# Designing a minibinder against the endoribonuclease YbeY

The surface in question on YbeY, an endoribonuclease from Pseudomonadota, spans several strands, a helix and an adjoining loop. It mixes aromatic and aliphatic side chains with polar and charged ones. The binder is a helical, 70-residue miniprotein.

Target sequence: MALNSLSLSLQFGKFPDAALHRAALPRHSVARWIRHALQSDAEITVRIVGAEEGQALNRDYRAKDYATNVLTFDYTQAPYVTADLVLCAPVVAKEAQDNQKTLQAHYAHLLVHGTLHAQGYDHETGEEDAEEMEALEIEILAGLGFDNPYR

Starting binder: QEYLSPEDLERLLRIMERLMGVYRKHRGGGNREKPRALLRYFLERQLARHGIELSESEIEAFIQAIMAAA

Predicted starting complex, target first:
């Protein structure tokens, strides 16, 4: 059986704590986390941004004047998924601290979440869809060795 | 100035198609400024991904081509 291929570009913006976030996001780990969430071959760009860049994107894309943890921009769907995932480092760090998670565990969850979203899974269309997506996230993360992120 | 390789040109054409899709989804009303800013942001991310360097004038021409084709 052939495994799905992943072409990953991991990019970091300039912000005060970038080195901390780079340490939580080794390229091999990010690729492994995304690949466990893929059901097809994919080309994924991941960009980690600071508060200023994240707030500007959320304002321009969602018409909201605040930063959010992850934005997903999907270009193509199966059989070859292409998407950009943009994660706001200070938001991710605050959520990890508030929920007593390691930074790496929270990043793994958000990257799995964003990868599922890029493939057409949607947690905003109803409670049943949200429960199905969360169950899949829990299963994928457990296979990667991470605790259930919803507890 | 300098010619792009055939590989880089082919990648730019695929980037153009992808960004036309995003632009069509997000253009609305009479104001085009926000969708244009998003186009530029994601163009720069895709160019960085593939190691393609464009001048400012080339970037502007590419954005105009996307907007005109959509």

All structures and binding changes here are computed predictions, not measurements. Each candidate adds mutations to the best design so far, and the mutated residues always belong to the binder.

## 1. Positions 18 and 45

With valine in place of Arg18 and tyrosine in place of Arg45, the predicted consequence for complex formation is a loss. Each helix gives up a positive charge, but neither this candidate nor the starting design docks convincingly, so contacts cannot explain the difference. The starting design stays.

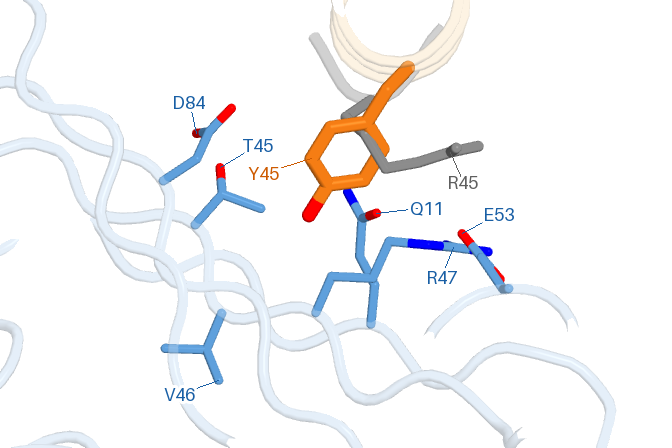
Tyrosine in place of Arg45 near target Gln11, Thr45 and Arg47, with the old side chain gray, the new one orange and target residues blue. Only one of the repeated predictions is pictured each time, with dashes for its possible hydrogen bonds; some don't hold up in repeat predictions, and the text doesn't count them.

## 2. Positions 21 and 42

Valine in place of Gly21, with leucine in place of Phe42, is expected to improve binding greatly. A well-defined complex now appears. Leu42, on the second helix, rests against target Phe73, while Val21, on the first, only grazes target Asp74 and Tyr75. Leucine may fit the aromatic surface better, and replacing glycine may steady the helix, but their contributions cannot be separated. Both carry forward.

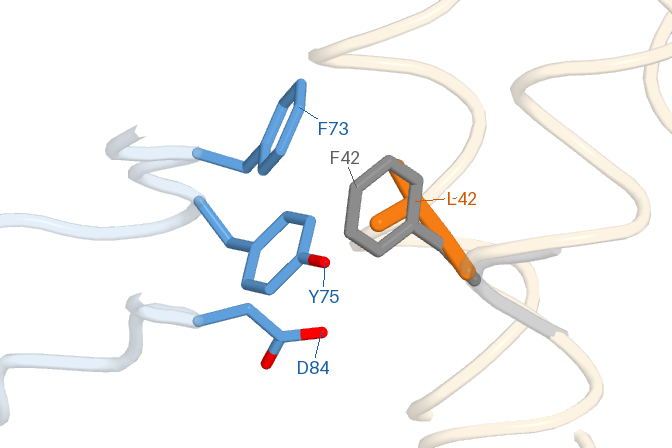
Leucine in place of Phe42, with target Phe73, Tyr75 and Asp84.

## 3. Position 19

Phenylalanine in place of Leu19 yields a looser binder in the model. Either side chain lies against target Tyr75. Elsewhere, binder Arg49 gains packing with target Ser7, but binder Lys25 loses its hydrogen bond to the backbone of target Asp74. The bulkier ring may nudge the first helix out of position. Leu19 stays.

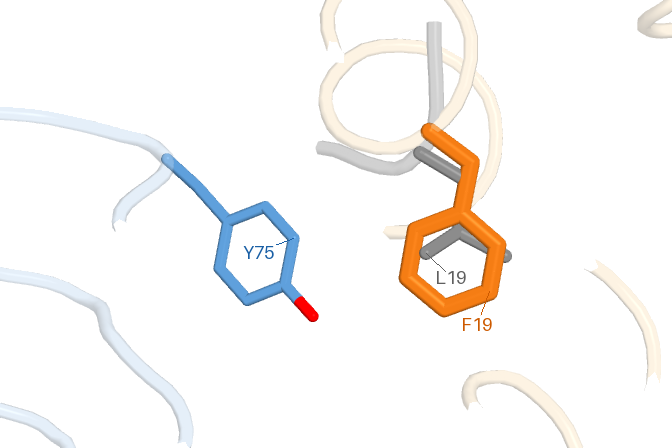
Phenylalanine in place of Leu19, beside target Tyr75.

## 4. Positions 25 and 38

With tyrosine in place of Lys25 and methionine in place of Leu38, predicted affinity is much lower, and no reliable placement remains. Lys25 makes a salt bridge to target Asp74 and hydrogen-bonds to its backbone, while Leu38 sits against target Tyr61 and Phe73. Tyrosine cannot replace that charge pair, though either mutation could be responsible. Neither is kept.

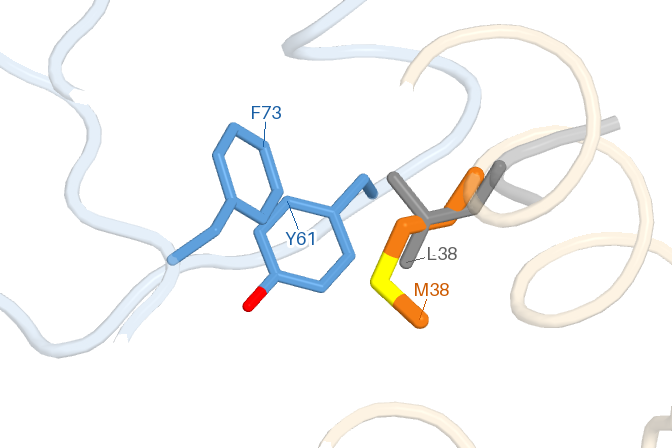
Methionine in place of Leu38, with target Tyr61 and Phe73.

## 5. Positions 37 and 41

Per the model, glutamate in place of Ala37 plus glutamine in place of Tyr41 probably lowers affinity sharply. The docking becomes uncertain. Ala37 only brushes target Tyr61, whereas Tyr41 lies against target Leu57 and Glu53 and hydrogen-bonds to the latter. Losing the ring could hurt, as could adding an acid near target Asp60. Both are dropped.

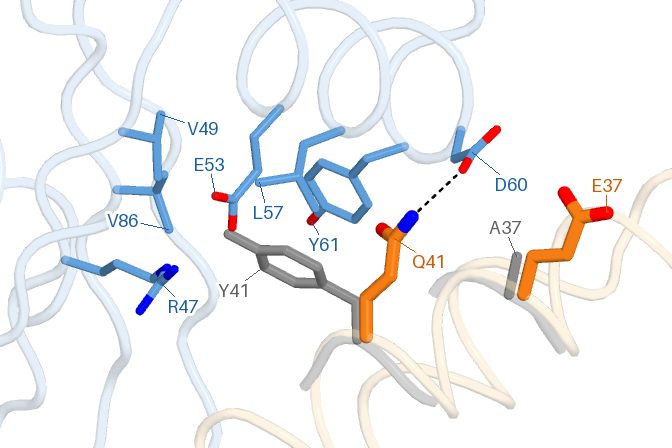
Glutamine in place of Tyr41 and glutamate in place of Ala37, near target Glu53, Leu57, Asp60 and Tyr61.

## 6. Positions 34 and 46

Versus the best design so far, a candidate with asparagine in place of Lys34 and glutamate in place of Gln46 is predicted to bind far worse. It has no dependable binding mode. Lys34 leans on target Tyr61, and Gln46 hydrogen-bonds to target Thr45 and Asp84. Glutamate would lack the amide donor and face another acid, a plausible but unisolated cause. The pair is discarded.

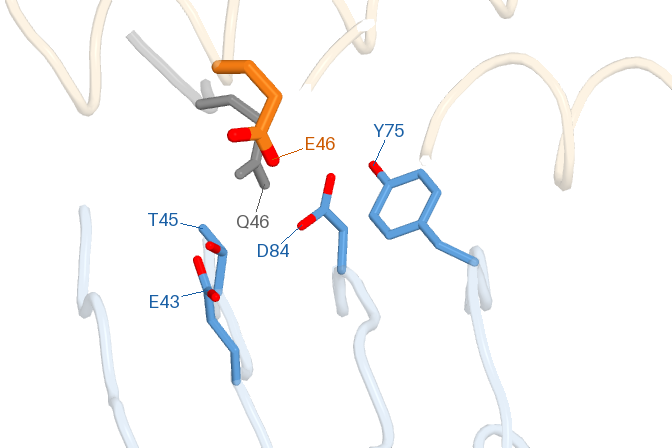
Glutamate in place of Gln46, with target Thr45 and Asp84.

## 7. Positions 19 and 49

For phenylalanine in place of Leu19 together with tyrosine in place of Arg49, the computed effect is a large loss. The complex is no longer well defined. Arg49 hydrogen-bonds to the backbones of target Ser7 and Ile44 and the side chains of Ser7 and Thr45, and pairs with target Glu43. Tyrosine could hardly reproduce that network, although Phe19 already carries its own penalty. Neither is retained.

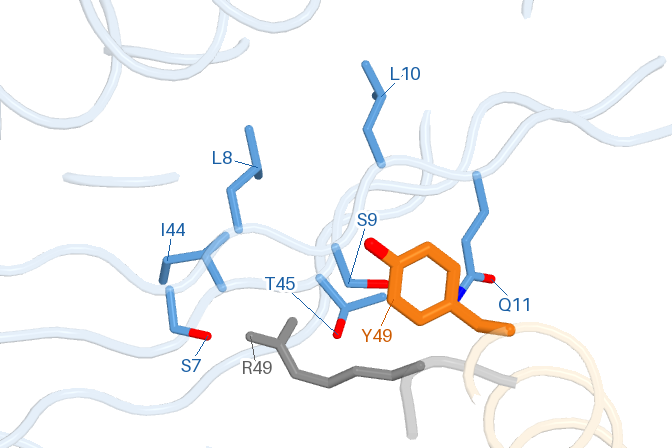
Tyrosine in place of Arg49, with target Ser7, Ser9, Ile44 and Thr45.

## 8. Position 48

Glutamate in place of Ala48 is expected to improve binding. Alanine hardly reaches target Gln11, but glutamate packs against it and forms a salt bridge with target Arg47. The gain probably comes from a longer side chain bringing a complementary charge within reach. Glu48 carries forward.

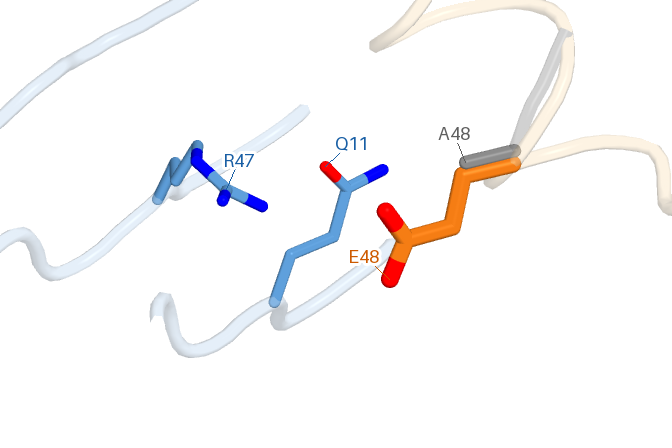
Glutamate in place of Ala48, with target Gln11 and Arg47.

## 9. Position 41

Histidine in place of Tyr41 yields a much looser binder in the prediction. Histidine still touches target Leu57 but loses both the hydrogen bond and the packing with target Glu53. As a lone mutation, it points directly to the value of tyrosine, whose longer ring and hydroxyl apparently span both partners. Tyr41 stays.

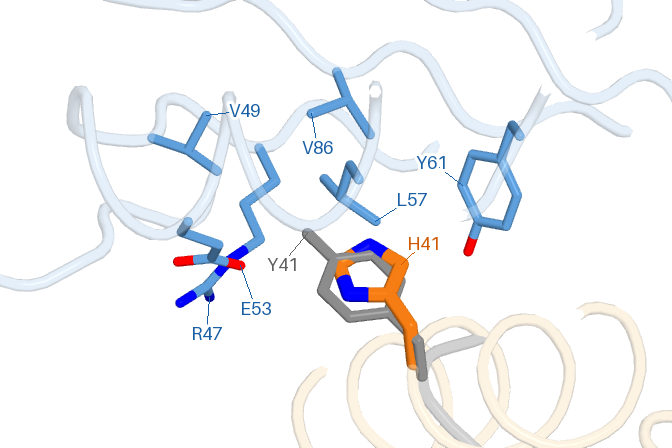
Histidine in place of Tyr41, with target Glu53 and Leu57.

## 10. Positions 38 and 48

Once methionine is in place of Leu38 and histidine in place of Glu48, modelled affinity is much lower. Met38 still meets target Tyr61 and Phe73, though the backbone hydrogen bond to Tyr61 disappears. His48 keeps contact with target Gln11 but gives up the salt bridge to target Arg47. That lost charge pair is a reasonable suspect, and methionine may contribute. Both are dropped.

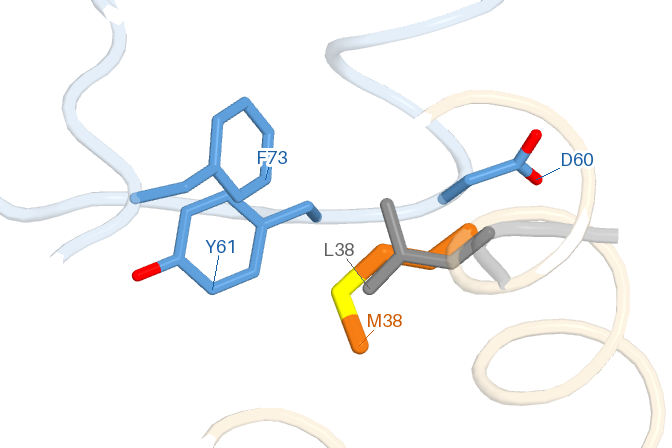
Methionine in place of Leu38, with target Asp60, Tyr61 and Phe73.

## 11. Positions 41 and 48

According to the model, histidine in place of Tyr41 with leucine in place of Glu48 probably cuts affinity steeply. The links to target Glu53 and Arg47 vanish, although packing with target Leu57 and Gln11 survives. Binder His26 picks up target Tyr61, while binder Leu19 leaves target Tyr75. His41 is already costly alone, so leucine's share is unclear. Neither is kept.

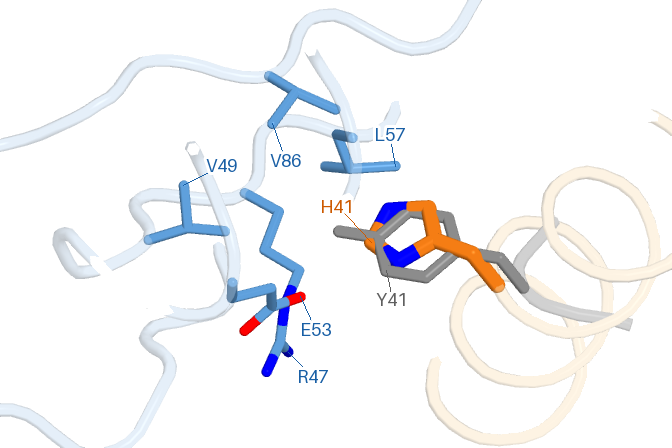
Histidine in place of Tyr41, with target Arg47, Glu53 and Leu57.

## 12. Positions 19 and 49

Against the best design so far, phenylalanine in place of Leu19 plus lysine in place of Arg49 is predicted to bind far worse. No convincing placement emerges. Lysine preserves the charge but lacks arginine's broad, flat array of hydrogen-bond donors, which the target's strands may require. Phe19 again complicates the reading, and both are set aside.

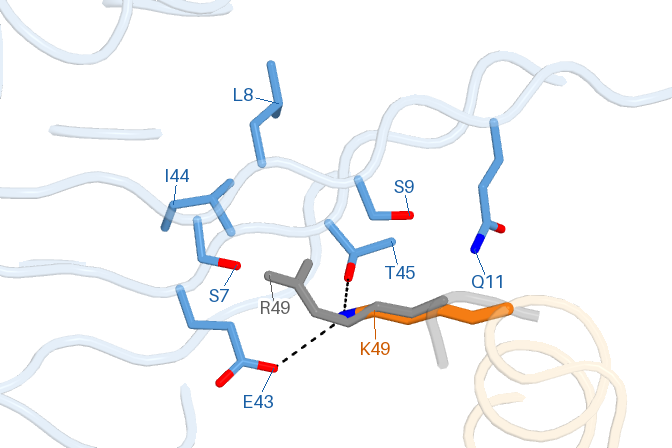
Lysine in place of Arg49, with target Ser7, Glu43, Ile44 and Thr45.

## 13. Positions 19 and 45

With phenylalanine in place of Leu19 and proline in place of Arg45, the predicted result is a large loss. Phe19 still meets target Tyr75. Pro45 keeps the backbone hydrogen bond to target Gln11 but loses arginine's side-chain bond to it and the packing with target Arg47. The salt bridges from binder Glu48 and Arg49 also disappear, suggesting that proline distorts the second helix, though it is not tested alone. Both are dropped.

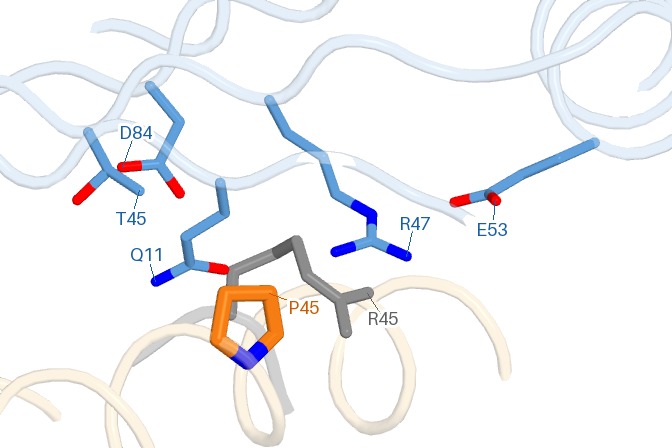
Proline in place of Arg45, with target Gln11, Thr45 and Arg47.

## 14. Positions 41 and 50

Leucine in place of Tyr41, with tyrosine in place of His50, is expected to weaken binding greatly. Tyr50 hydrogen-bonds to target Glu43, which histidine only skims. Leu41, however, keeps target Leu57 and loses target Glu53, just as histidine does there. Binder Leu19 also slips off target Tyr75. The new bond seemingly cannot offset these losses, and neither mutation is kept.

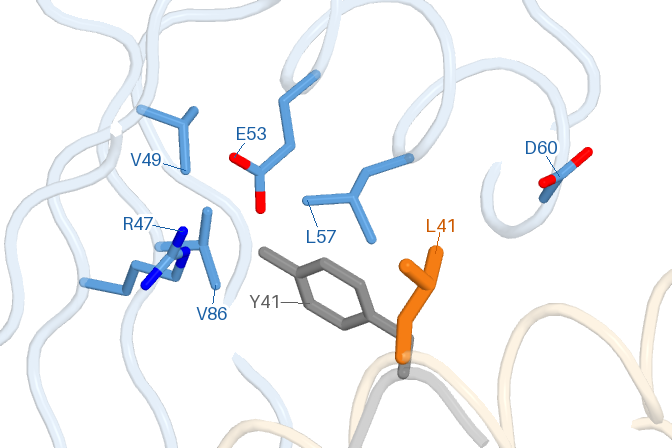
Leucine in place of Tyr41, with target Glu53 and Leu57.

## 15. Positions 38 and 42

Phenylalanine in place of Leu38 and histidine in place of Leu42 yield a far looser binder in the model, with no settled orientation. The leucines sit a helical turn apart and both touch target Phe73. Extra bulk at one and polarity at the other could each spoil that fit. Both leucines stay.

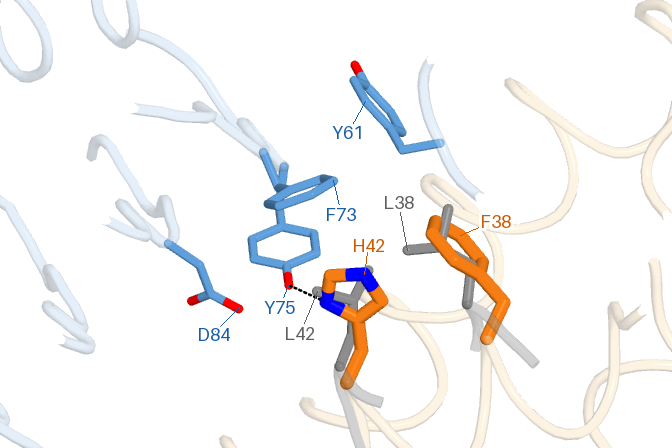
Phenylalanine in place of Leu38 and histidine in place of Leu42, with target Tyr61 and Phe73.

## 16. Positions 38 and 46

With phenylalanine in place of Leu38 and aspartate in place of Gln46, computed affinity is much lower. The docking is again unreliable. The ring may crowd target Tyr61 and Phe73, while aspartate, like glutamate earlier, would replace a hydrogen-bond partner of target Asp84 with a like charge. The effects cannot be separated, and both are discarded.

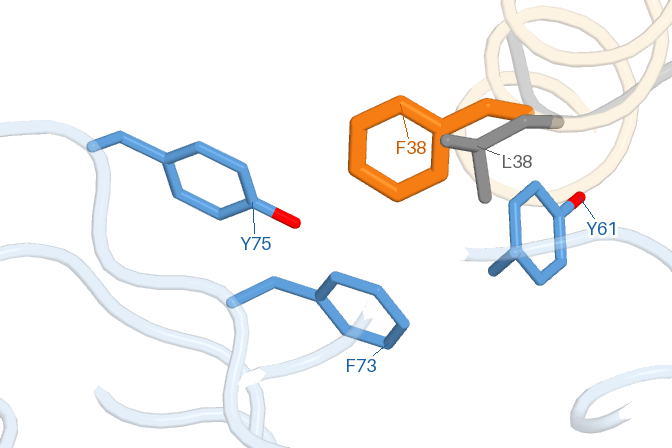
Phenylalanine in place of Leu38, with target Tyr61, Phe73 and Tyr75.

## 17. Position 38

Per the model, lysine in place of Leu38 probably lowers affinity a great deal. Lysine still lies against target Tyr61 and Phe73, but the backbone hydrogen bond to Tyr61 is gone. Contact alone is evidently not enough, and a flexible, charged side chain likely suits this aromatic patch less well than compact, nonpolar leucine. Leu38 stays.

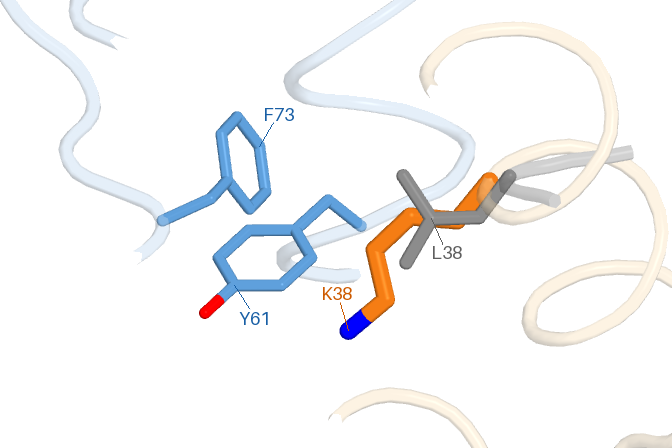
Lysine in place of Leu38, with target Tyr61 and Phe73.

## 18. Positions 14 and 45

Versus the best design so far, isoleucine in place of Arg14 with valine in place of Arg45 is predicted to bind better. Position 14 makes no lasting target contact either way. Val45 gives up arginine's side-chain bond to target Gln11, keeps the backbone one, and packs against target Thr45. It also removes a positive charge beside target Arg47, which may explain the gain, though an indirect effect of Ile14 remains possible.

Elsewhere, binder His26 gains target Tyr61 and binder Gln46 loses its bond to target Thr45. Binder Leu38 loses its backbone bond to target Tyr61, so that bond looks dispensable. Both mutations carry forward.

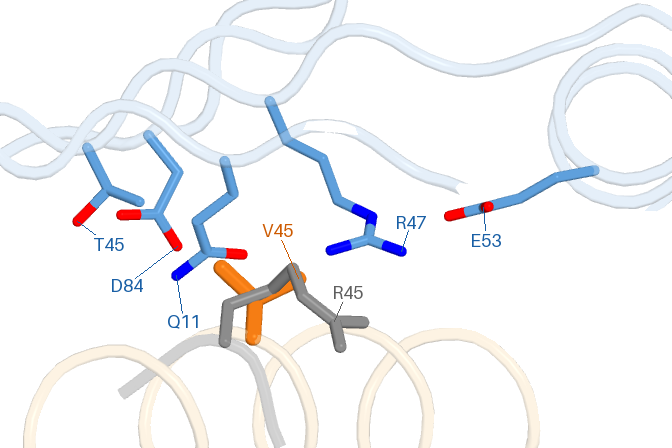
Valine in place of Arg45, with target Gln11, Thr45 and Arg47.

## 19. Position 34

For glutamine in place of Lys34, the predicted effect on complex formation is essentially nil. Both side chains rest against target Asp60. Glutamine removes a like charge near target Arg62, but with no evident benefit, so charge seems to matter little here. Lys34 stays.

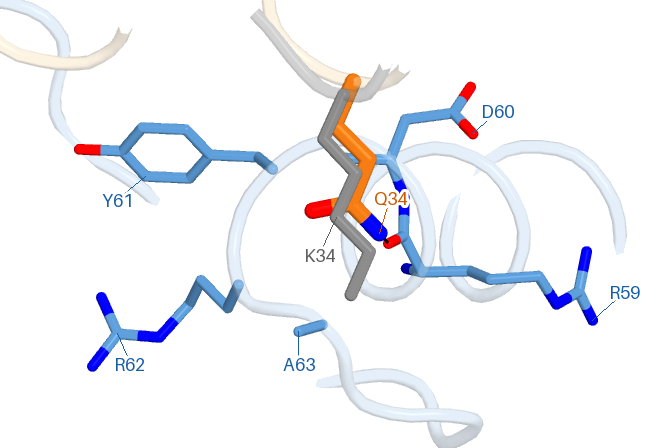
Glutamine in place of Lys34, with target Asp60, Tyr61 and Arg62.

## The best design and what YbeY wants

Candidate 18 is the best overall, carrying Ile14, Val21, Leu42, Val45 and Glu48. It has a confidently modelled interface and is predicted to bind far better than the start.

Final binder: QEYLSPEDLERLLIIMERLMVVYRKHRGGGNREKPRALLRYLLEVQLERHGIELSESEIEAFIQAIMAAA

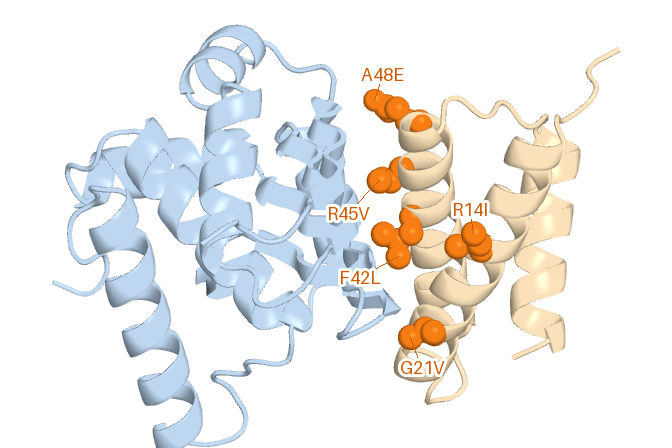
The final complex, with the target pale blue, the binder pale orange and side chains that differ from the start as orange spheres.

The predictions favor nonpolar side chains of moderate size against the target's aromatics: binder Leu38 and Leu42 on Phe73, Leu38 also on Tyr61, and Leu19 and Val22 on Tyr75. They favor tyrosine at binder position 41, bridging target Leu57 and Glu53, and glutamate at 48, pairing with target Arg47.

The other polar contacts are supported only by paired mutations. Binder Arg49 grips the target's strands and Glu43, Gln46 bonds to target Asp84, and Lys25 and Arg18 pair with target Asp74 and Glu43, respectively. A small nonpolar residue seems to suit binder position 45, while 34 accepts lysine or glutamine.

The clearest things to avoid, in these predictions, are lysine at binder position 38, histidine at 41 and phenylalanine at 19. More tentatively, avoid acids at 46, proline at 45 and replacing Arg49, even with lysine.